Side-chain changes in a minibinder against a nuclear transport factor 2 family protein

The surface covered by the binder ran from a helix bearing tyrosine and lysine, across proline-containing loops, to strands that offered nonpolar side chains and exposed backbone. It belonged to a nuclear transport factor 2 family protein from Actinomycetes, and the binder was a 66-residue chain that met it with two helices. All structures and effects on binding described here were computed predictions, not measurements.

Target sequence: MPHLSIDDVLTRRRDLTLNRDADGLAELYAPDAVIEMPFAGPPGSPMRLTGREAIRAYTRKVVESPVRVKRYEVAACHWTDDPEVVVLEMRAEVTPNAVGHSITATSIQVLRIKDGQIVLFRDYANPRIQDELAAQQ

Starting binder sequence: SFSGLPEEKRALIAVLENQFMAFYHGLLWKNYQEGPGDDPEILAEMDAEMDARAKEYDEAVDRVIQ

Co-folded model of the target and the binder:
Amino acid sequence: MPHLSIDDVLTRRRDLTLNRDADGLAELYAPDAVIEMPFAGPPGSPMRLTGREAIRAYTRKVVESPVRVKRYEVAACHWTDDPEVVVLEMRAEVTPNAVGHSITATSIQVLRIKDGQIVLFRDYANPRIQDELAAQQ
Amino acid sequence: SFSGLPEEKRALIAVLENQFMAFYHGLLWKNYQEGPGDDPEILAEMDAEMDARAKEYDEAVDRVIQ
């Protein structure tokens, strides 16, 4: 039986993200999948979500917020020696609310995809704001 | 996109963008850190704060661009 290709999984993730479909997004993950966000917390204290149901709960909170994803593009896809692992340069256009001005957000994402399901998603989002706020003028 | 604006205005807008993204990421991290953060009252407070900051962002950007 054919599994979804990595490209098919990524295409579904984009569409589900744009459609704010938290349950559909959760179903892309293996039951024991992990999301990691190394830069989401203080140094040494990253976000880590273990299991499809934890991922579903988090994703619901994100899609219920006013922030909207208007575009979600793979700017570059880098294959590795491991056929299950890809590294993505992602570009997103988001708005703080449905009708406001947009922000371009970028990220490096490491994904392990096995048998058509995401088993690891490590999102190195790059919130640059700390350096600018700390610049002291 | 703001590509048609003078460089100085684009730089100001980039600061506003970064301020909002820092707030947004900080709020998501705080909710993650506080354990089972599905309390409807806490979630409603987060949504209200998000709405206020989004409005503040839009108004600040409008002041920069006209």

Each step changed the best binder so far, called the reference, and was compared with it.

Step 1 combined E17Y, N18V and A22V in the first helix. E17 had rested on target I103, N18 had met target R128 and hydrogen-bonded to E132, and A22 had grazed target I129. After these changes, the binder was predicted to hold on far more loosely, and the start remained the reference. The variant could not be placed reliably, so its contacts offered no explanation.

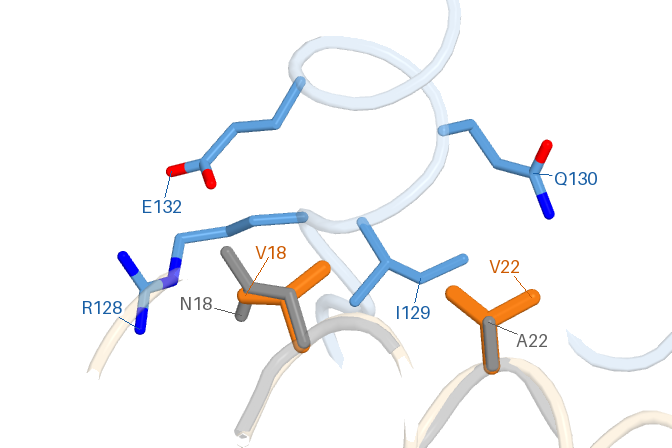
N18V and A22V overlaid on the earlier pose near target R128, I129, Q130 and E132, with old side chains gray, new ones orange and target residues blue. Each close-up shows one of several predicted models, with close polar atoms joined by dashes; a bond that most other predictions lack is treated as absent in the text.

Step 2 made N31W in the first helix, where asparagine had lain against target K61. The change was classed as enhancing predicted affinity and was kept. Tryptophan reached target A57 and Y58 as well as K61, and binder D47 gained a salt bridge to that lysine. The broad ring probably helped by covering more of the target helix.

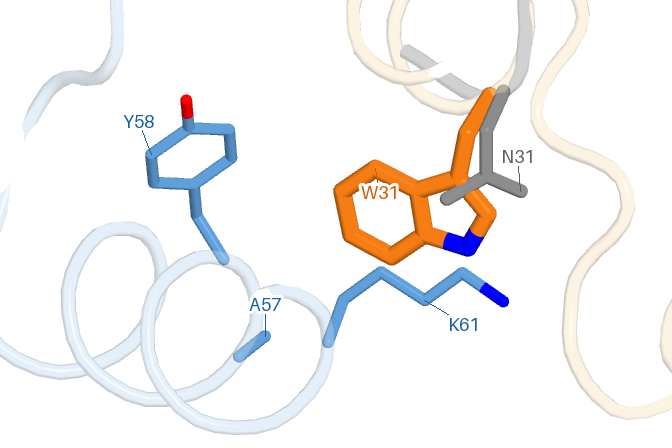
N31W beside target A57, Y58 and K61.

Step 3 made M50I in the second helix, at a contact with target P66. The computed effect was a tighter hold, and the variant became the reference. Isoleucine still met P66, while binder Y24 gained a hydrogen bond to target S65. A branched, less flexible side chain may have seated the neighboring residues better.

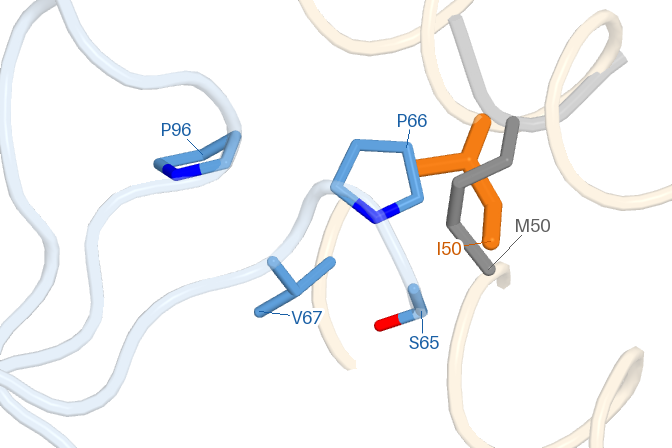
M50I beside target S65, P66, V67 and P96.

Step 4 combined F2Y, L12R and D51L. F2, in the opening loop, had touched target H101; L12 had no lasting contact; and D51 had rested on target P66. The modeled complex suggested tighter binding, and all three were carried forward. Y2 hydrogen-bonded to the backbone of target S102, L51 lay on P66, and R12 stayed clear. Either the new bond or a nonpolar partner for proline could have supplied the gain.

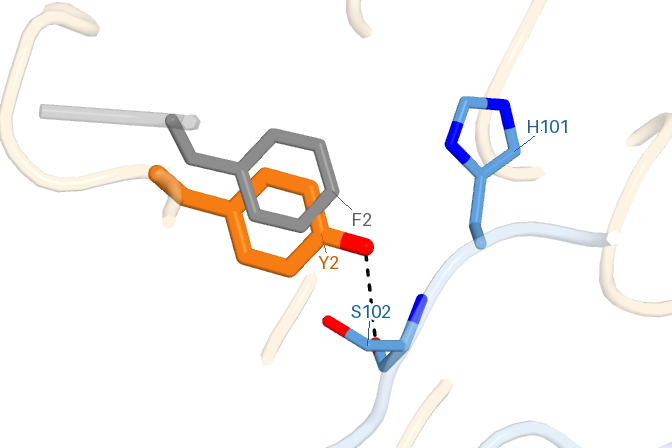
F2Y beside target H101 and S102.

Step 5 introduced F20Y, L43F and D62N. F20 had sat among target V67, P96 and I103, L43 had touched target K61, and D62 had hydrogen-bonded to target H101. Predicted binding deteriorated, and the reference stood. F43 and N62 kept their partners, but Y20 lost V67. Its hydroxyl may have suited that nonpolar patch poorly, although the change was not tested alone.

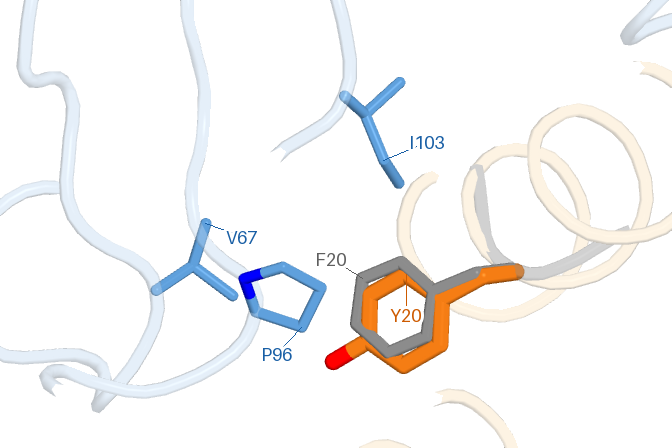
F20Y beside target V67, P96 and I103.

Step 6 brought together S1A, M21R and Y57F. S1 had brushed target S102, and M21 had lain on target I103 and I129. Y57 had contacted target P96, H101 and I103 while hydrogen-bonding to the S102 backbone. With these substitutions, a looser hold was expected, and none was kept. F57 preserved the packing but lacked the hydroxyl for that bond. R21 bonded to the backbone of target T104 but brought a charge beside nonpolar I103 and A105. Either could have been costly.

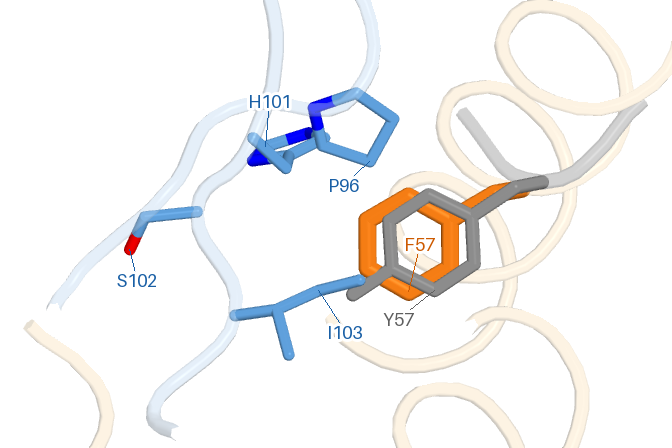
Y57F beside target P96, H101, S102 and I103.

Step 7 made I50M, restoring methionine where isoleucine had met target P66. This mutant was classed as greatly reducing predicted affinity, so isoleucine stayed. Methionine touched target S65 and P66, but binder Y2, Y24 and Y57 all lost hydrogen bonds. As in step 3, the shape of this side chain appeared to influence how the wider interface settled.

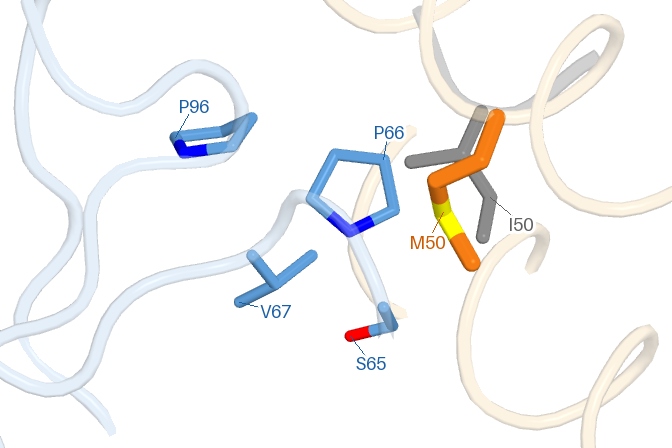
I50M beside target S65, P66, V67 and P96.

Step 8 combined G35D in the connecting loop with L43K and A54L in the second helix. G35 had lacked a steady partner, L43 had touched target K61, and A54 had met target P96 and N97. The modeled hold became tighter, and this variant became the reference. The binder shifted, with D35 forming a salt bridge to K61, K43 hydrogen-bonding to the backbone of target E64, and L54 resting on P96. Binder N18 also gained a bond to target N126. Charge pairing and fuller nonpolar packing may both have contributed.

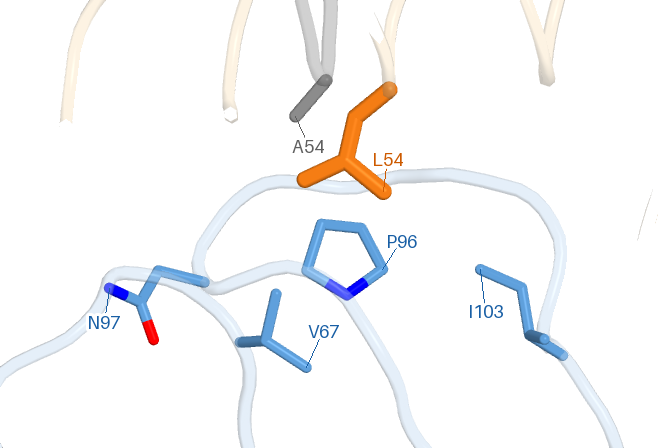
A54L beside target V67, P96, N97 and I103.

Step 9 introduced H25T, K43L and D62T. H25 had touched target M37 and hydrogen-bonded to N126, while K43 and D62 had bonded to the target's E64 backbone and H101, respectively. The model pointed to looser binding, and the changes were dropped. T62 kept its bond, but T25 no longer reached N126 and L43 only grazed E64. The loss of those polar links was a plausible cause.

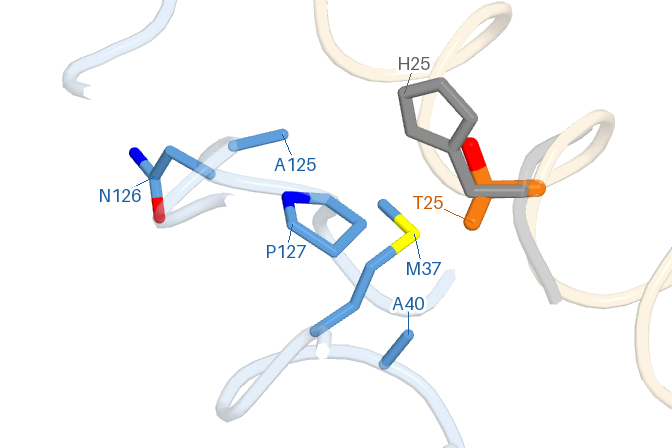
H25T beside target M37, A40, A125, N126 and P127.

Step 10 combined D35G, D38P and L51K. Both loop aspartates had formed salt bridges with target K61, and L51 had covered target P66. Computed binding deteriorated sharply, leaving the reference in place. G35 retained a backbone hydrogen bond to K61, P38 had no steady contact, and K51 still lay on P66. Removing both acidic partners of K61 may have mattered, as may stiffening the loop or placing a charge against P66.

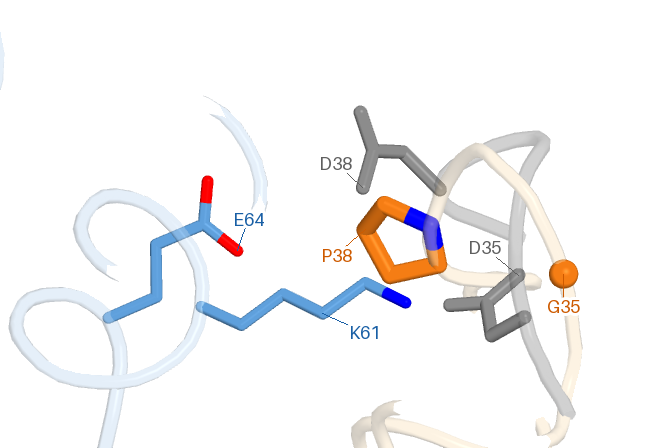
D35G and D38P beside target K61 and E64.

Step 11 made E17Q, where glutamate had lain along target I103 and T104 and hydrogen-bonded to the T104 backbone. Afterward, the binder was predicted to hold on about as tightly as the reference, which was retained. Glutamine preserved the packing and bonded to the backbone of target S102 instead. A flexible polar side chain seemed sufficient here, with or without a charge.

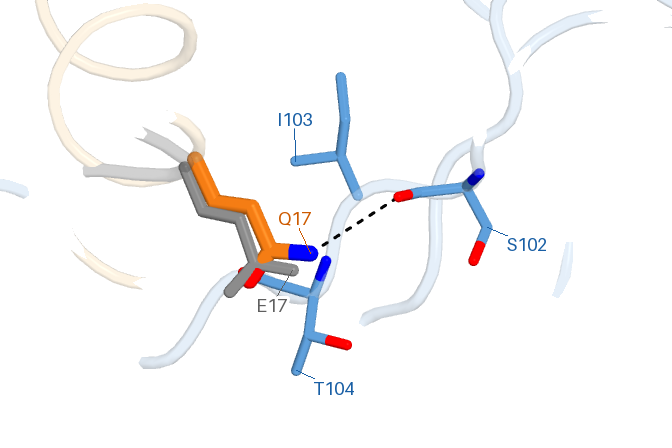
E17Q beside target S102, I103 and T104.

Step 12 brought together M21I, Y32N and D58E. M21 had contacted target I103 and A105; Y32 had covered target L49, A57 and Y58; and D58 had met target G100 and H101, bonding to the latter's backbone. The mutant ranked far lower in predicted affinity and was set aside. I21 kept its partners, N32 touched only target M47, and E58 lost the backbone bond. Removing the aromatic ring was a likely cause, though the longer acid could also have contributed.

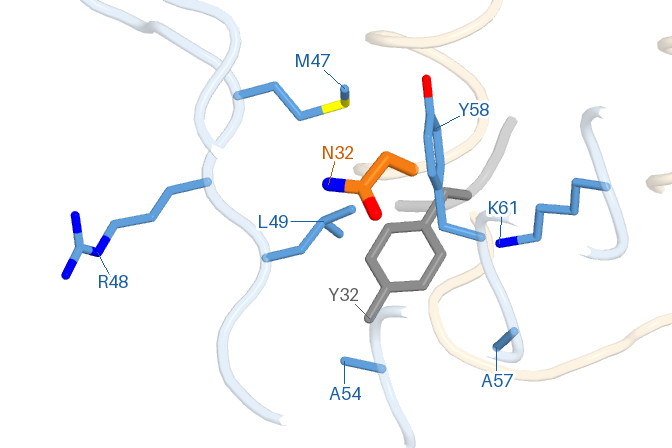
Y32N beside target M47, R48, L49, A54, A57, Y58 and K61.

Step 13 made A22L, F23V and Y32W in the first helix. A22 had touched target N126, F23 had no regular partner, and Y32 had occupied the target's L49, A57 and Y58 patch. The expected effect was a much looser hold, and the reference stood. W32 additionally reached target A54 and K61, and L22 moved to target P127, but binder H25 and W29 lost hydrogen bonds. Extra bulk at position 22 or 32 may have displaced the helix.

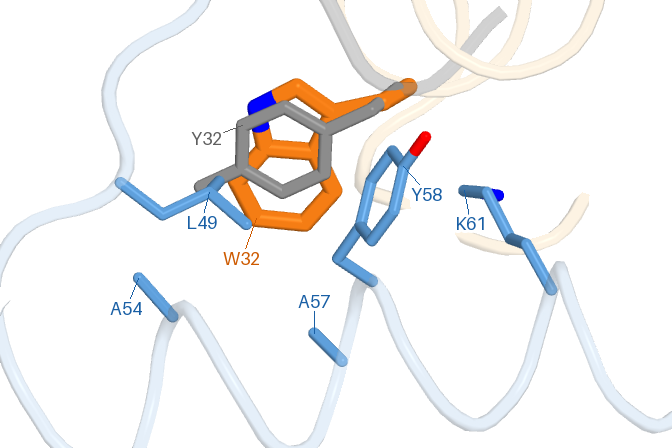
Y32W beside target L49, A54, A57, Y58 and K61.

Step 14 made W31N, at a tryptophan that by then touched only target K61. The modeled complex suggested essentially unchanged binding, and W31 stayed. Asparagine hydrogen-bonded to K61 and binder Y32 gained contact with it, while binder D35 lost its salt bridge. The advantage of tryptophan in step 2 had apparently depended on surroundings that later changes altered.

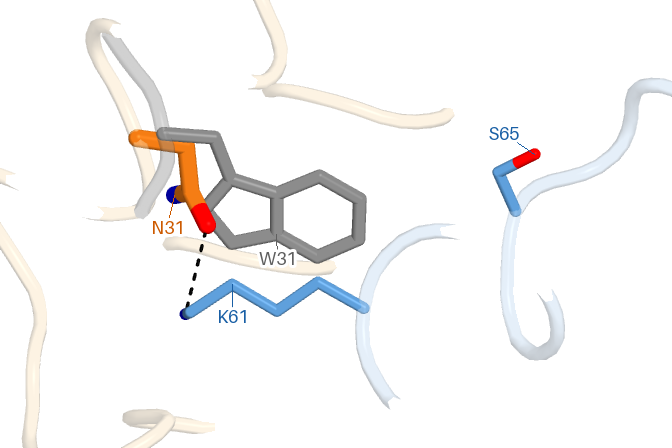
W31N beside target K61 and S65.

Step 15 made W31Y at the same contact with target K61. Predicted binding held steady, and the reference was unchanged. Tyrosine only brushed K61, and binder D35 and D38 lost their salt bridges to it. New contacts with that lysine from binder Y32 and the G37 backbone may have compensated.

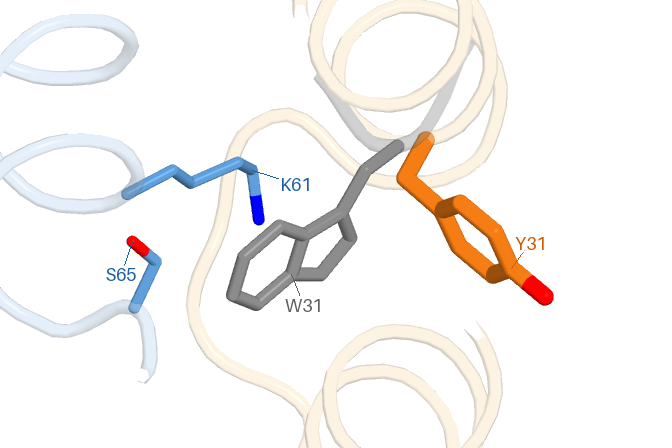
W31Y beside target K61 and S65.

Step 16 made E17Y alone, replacing the glutamate that lay on target I103 and bonded to the T104 backbone. With tyrosine there, the binder was predicted to hold on far more loosely, so E17 remained. Y17 touched only I103, the binder shifted, and its F20 and M21 both lost I103. The rigid ring probably crowded its neighbors off the strand, which could also have contributed in step 1.

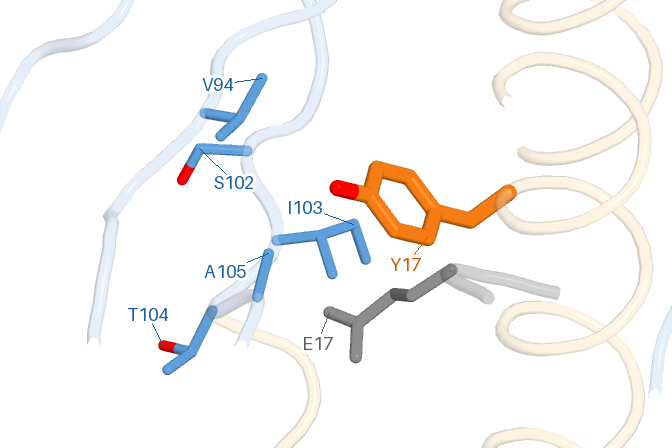
E17Y beside target V94, S102, I103, T104 and A105.

Step 17 made Y32A, where the ring had covered target L49, A57 and Y58. The change was classed as strongly reducing computed affinity and was rejected. Alanine scarcely reached L49 and Y58, and binder E17, A22 and H25 lost contacts farther along the helix. Together with the asparagine and tryptophan variants, this suggested that tyrosine was an anchor well sized for its patch.

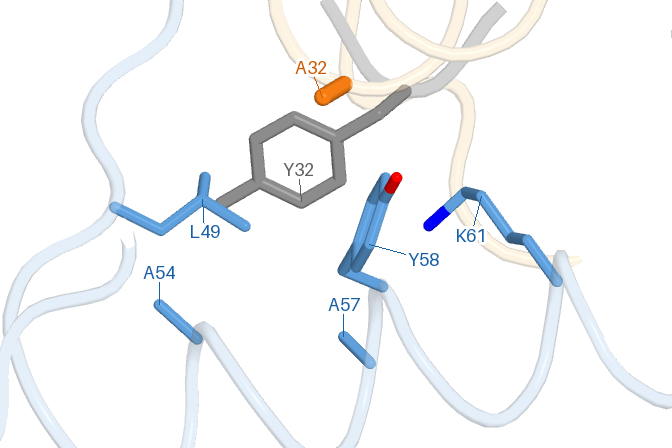
Y32A beside target L49, A54, A57, Y58 and K61.

Step 18 made W31E, again replacing the ring against target K61. The predicted effect was a looser hold, and tryptophan was retained. Glutamate hardly touched K61, and binder D35 and D38 lost their salt bridges. Those bridges had also vanished without penalty in step 15, so the contacts did not explain the result. Another acid near an already acidic loop may have been unfavorable.

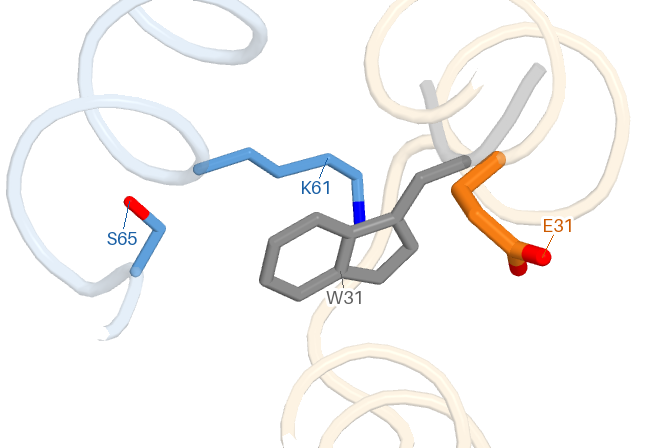
W31E beside target K61 and S65.

Step 19 made D47L in the second helix, where aspartate had rested on target P66. The model indicated looser binding, and the change was not kept. Leucine met target S65 instead, binder D35 lost its salt bridge, and binder D38 came near the like charge of target E64. This rearrangement may have outweighed any benefit of a nonpolar side chain.

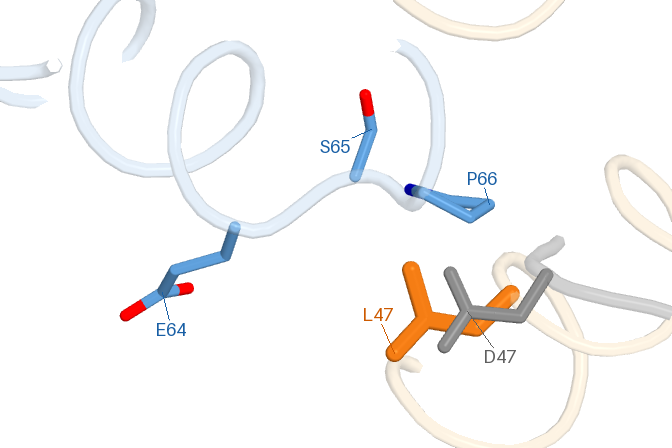
D47L beside target E64, S65 and P66.

The best design overall was the reference established in step 8. It carried F2Y, L12R, N31W, G35D, L43K, M50I, D51L and A54L, and it was predicted to bind far better than the start, with a confidently modeled interface.

Final binder sequence: SYSGLPEEKRARIAVLENQFMAFYHGLLWKWYQEDPGDDPEIKAEMDAEILARLKEYDEAVDRVIQ

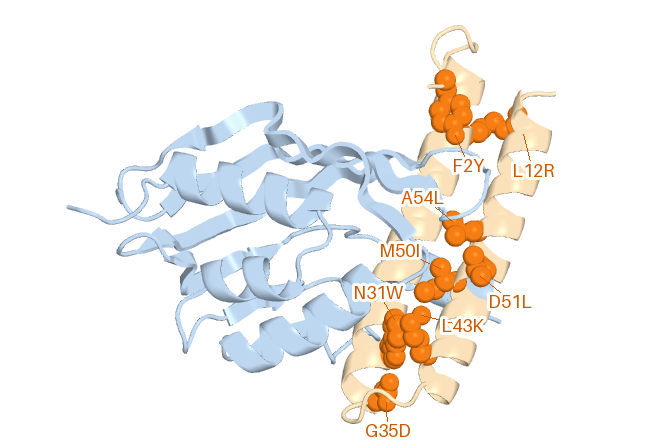
The whole final complex, with the target pale blue, the binder pale orange and side chains that differ from the start as orange spheres.

Along the binder's first helix, the predictions favored tyrosine at position 32 against target L49, A57 and Y58, and glutamate or glutamine at 17 beside target I103 and T104. Nonpolar F20 and M21 around target I103, and H25 bonded to target N126, also appeared useful, though they were changed only in combinations. Position 31 accepted tryptophan, tyrosine or asparagine in the final setting.

Along the second helix, the clearest predicted preference was for isoleucine at 50 on target P66, with aspartate at 47 nearby. Grouped changes gave less direct support to leucines at 51 and 54 on the target's prolines, to binder Y2, Y57 and D58 bonding to the backbone of target H101 and S102, to loop aspartates near target K61, and to lysine at 43 near target E64. The predictions argued against tyrosine at 17, a small residue at 32, glutamate at 31, leucine at 47 and methionine at 50. More broadly, they favored side chains that fitted their own patch while leaving the rest of the binder seated.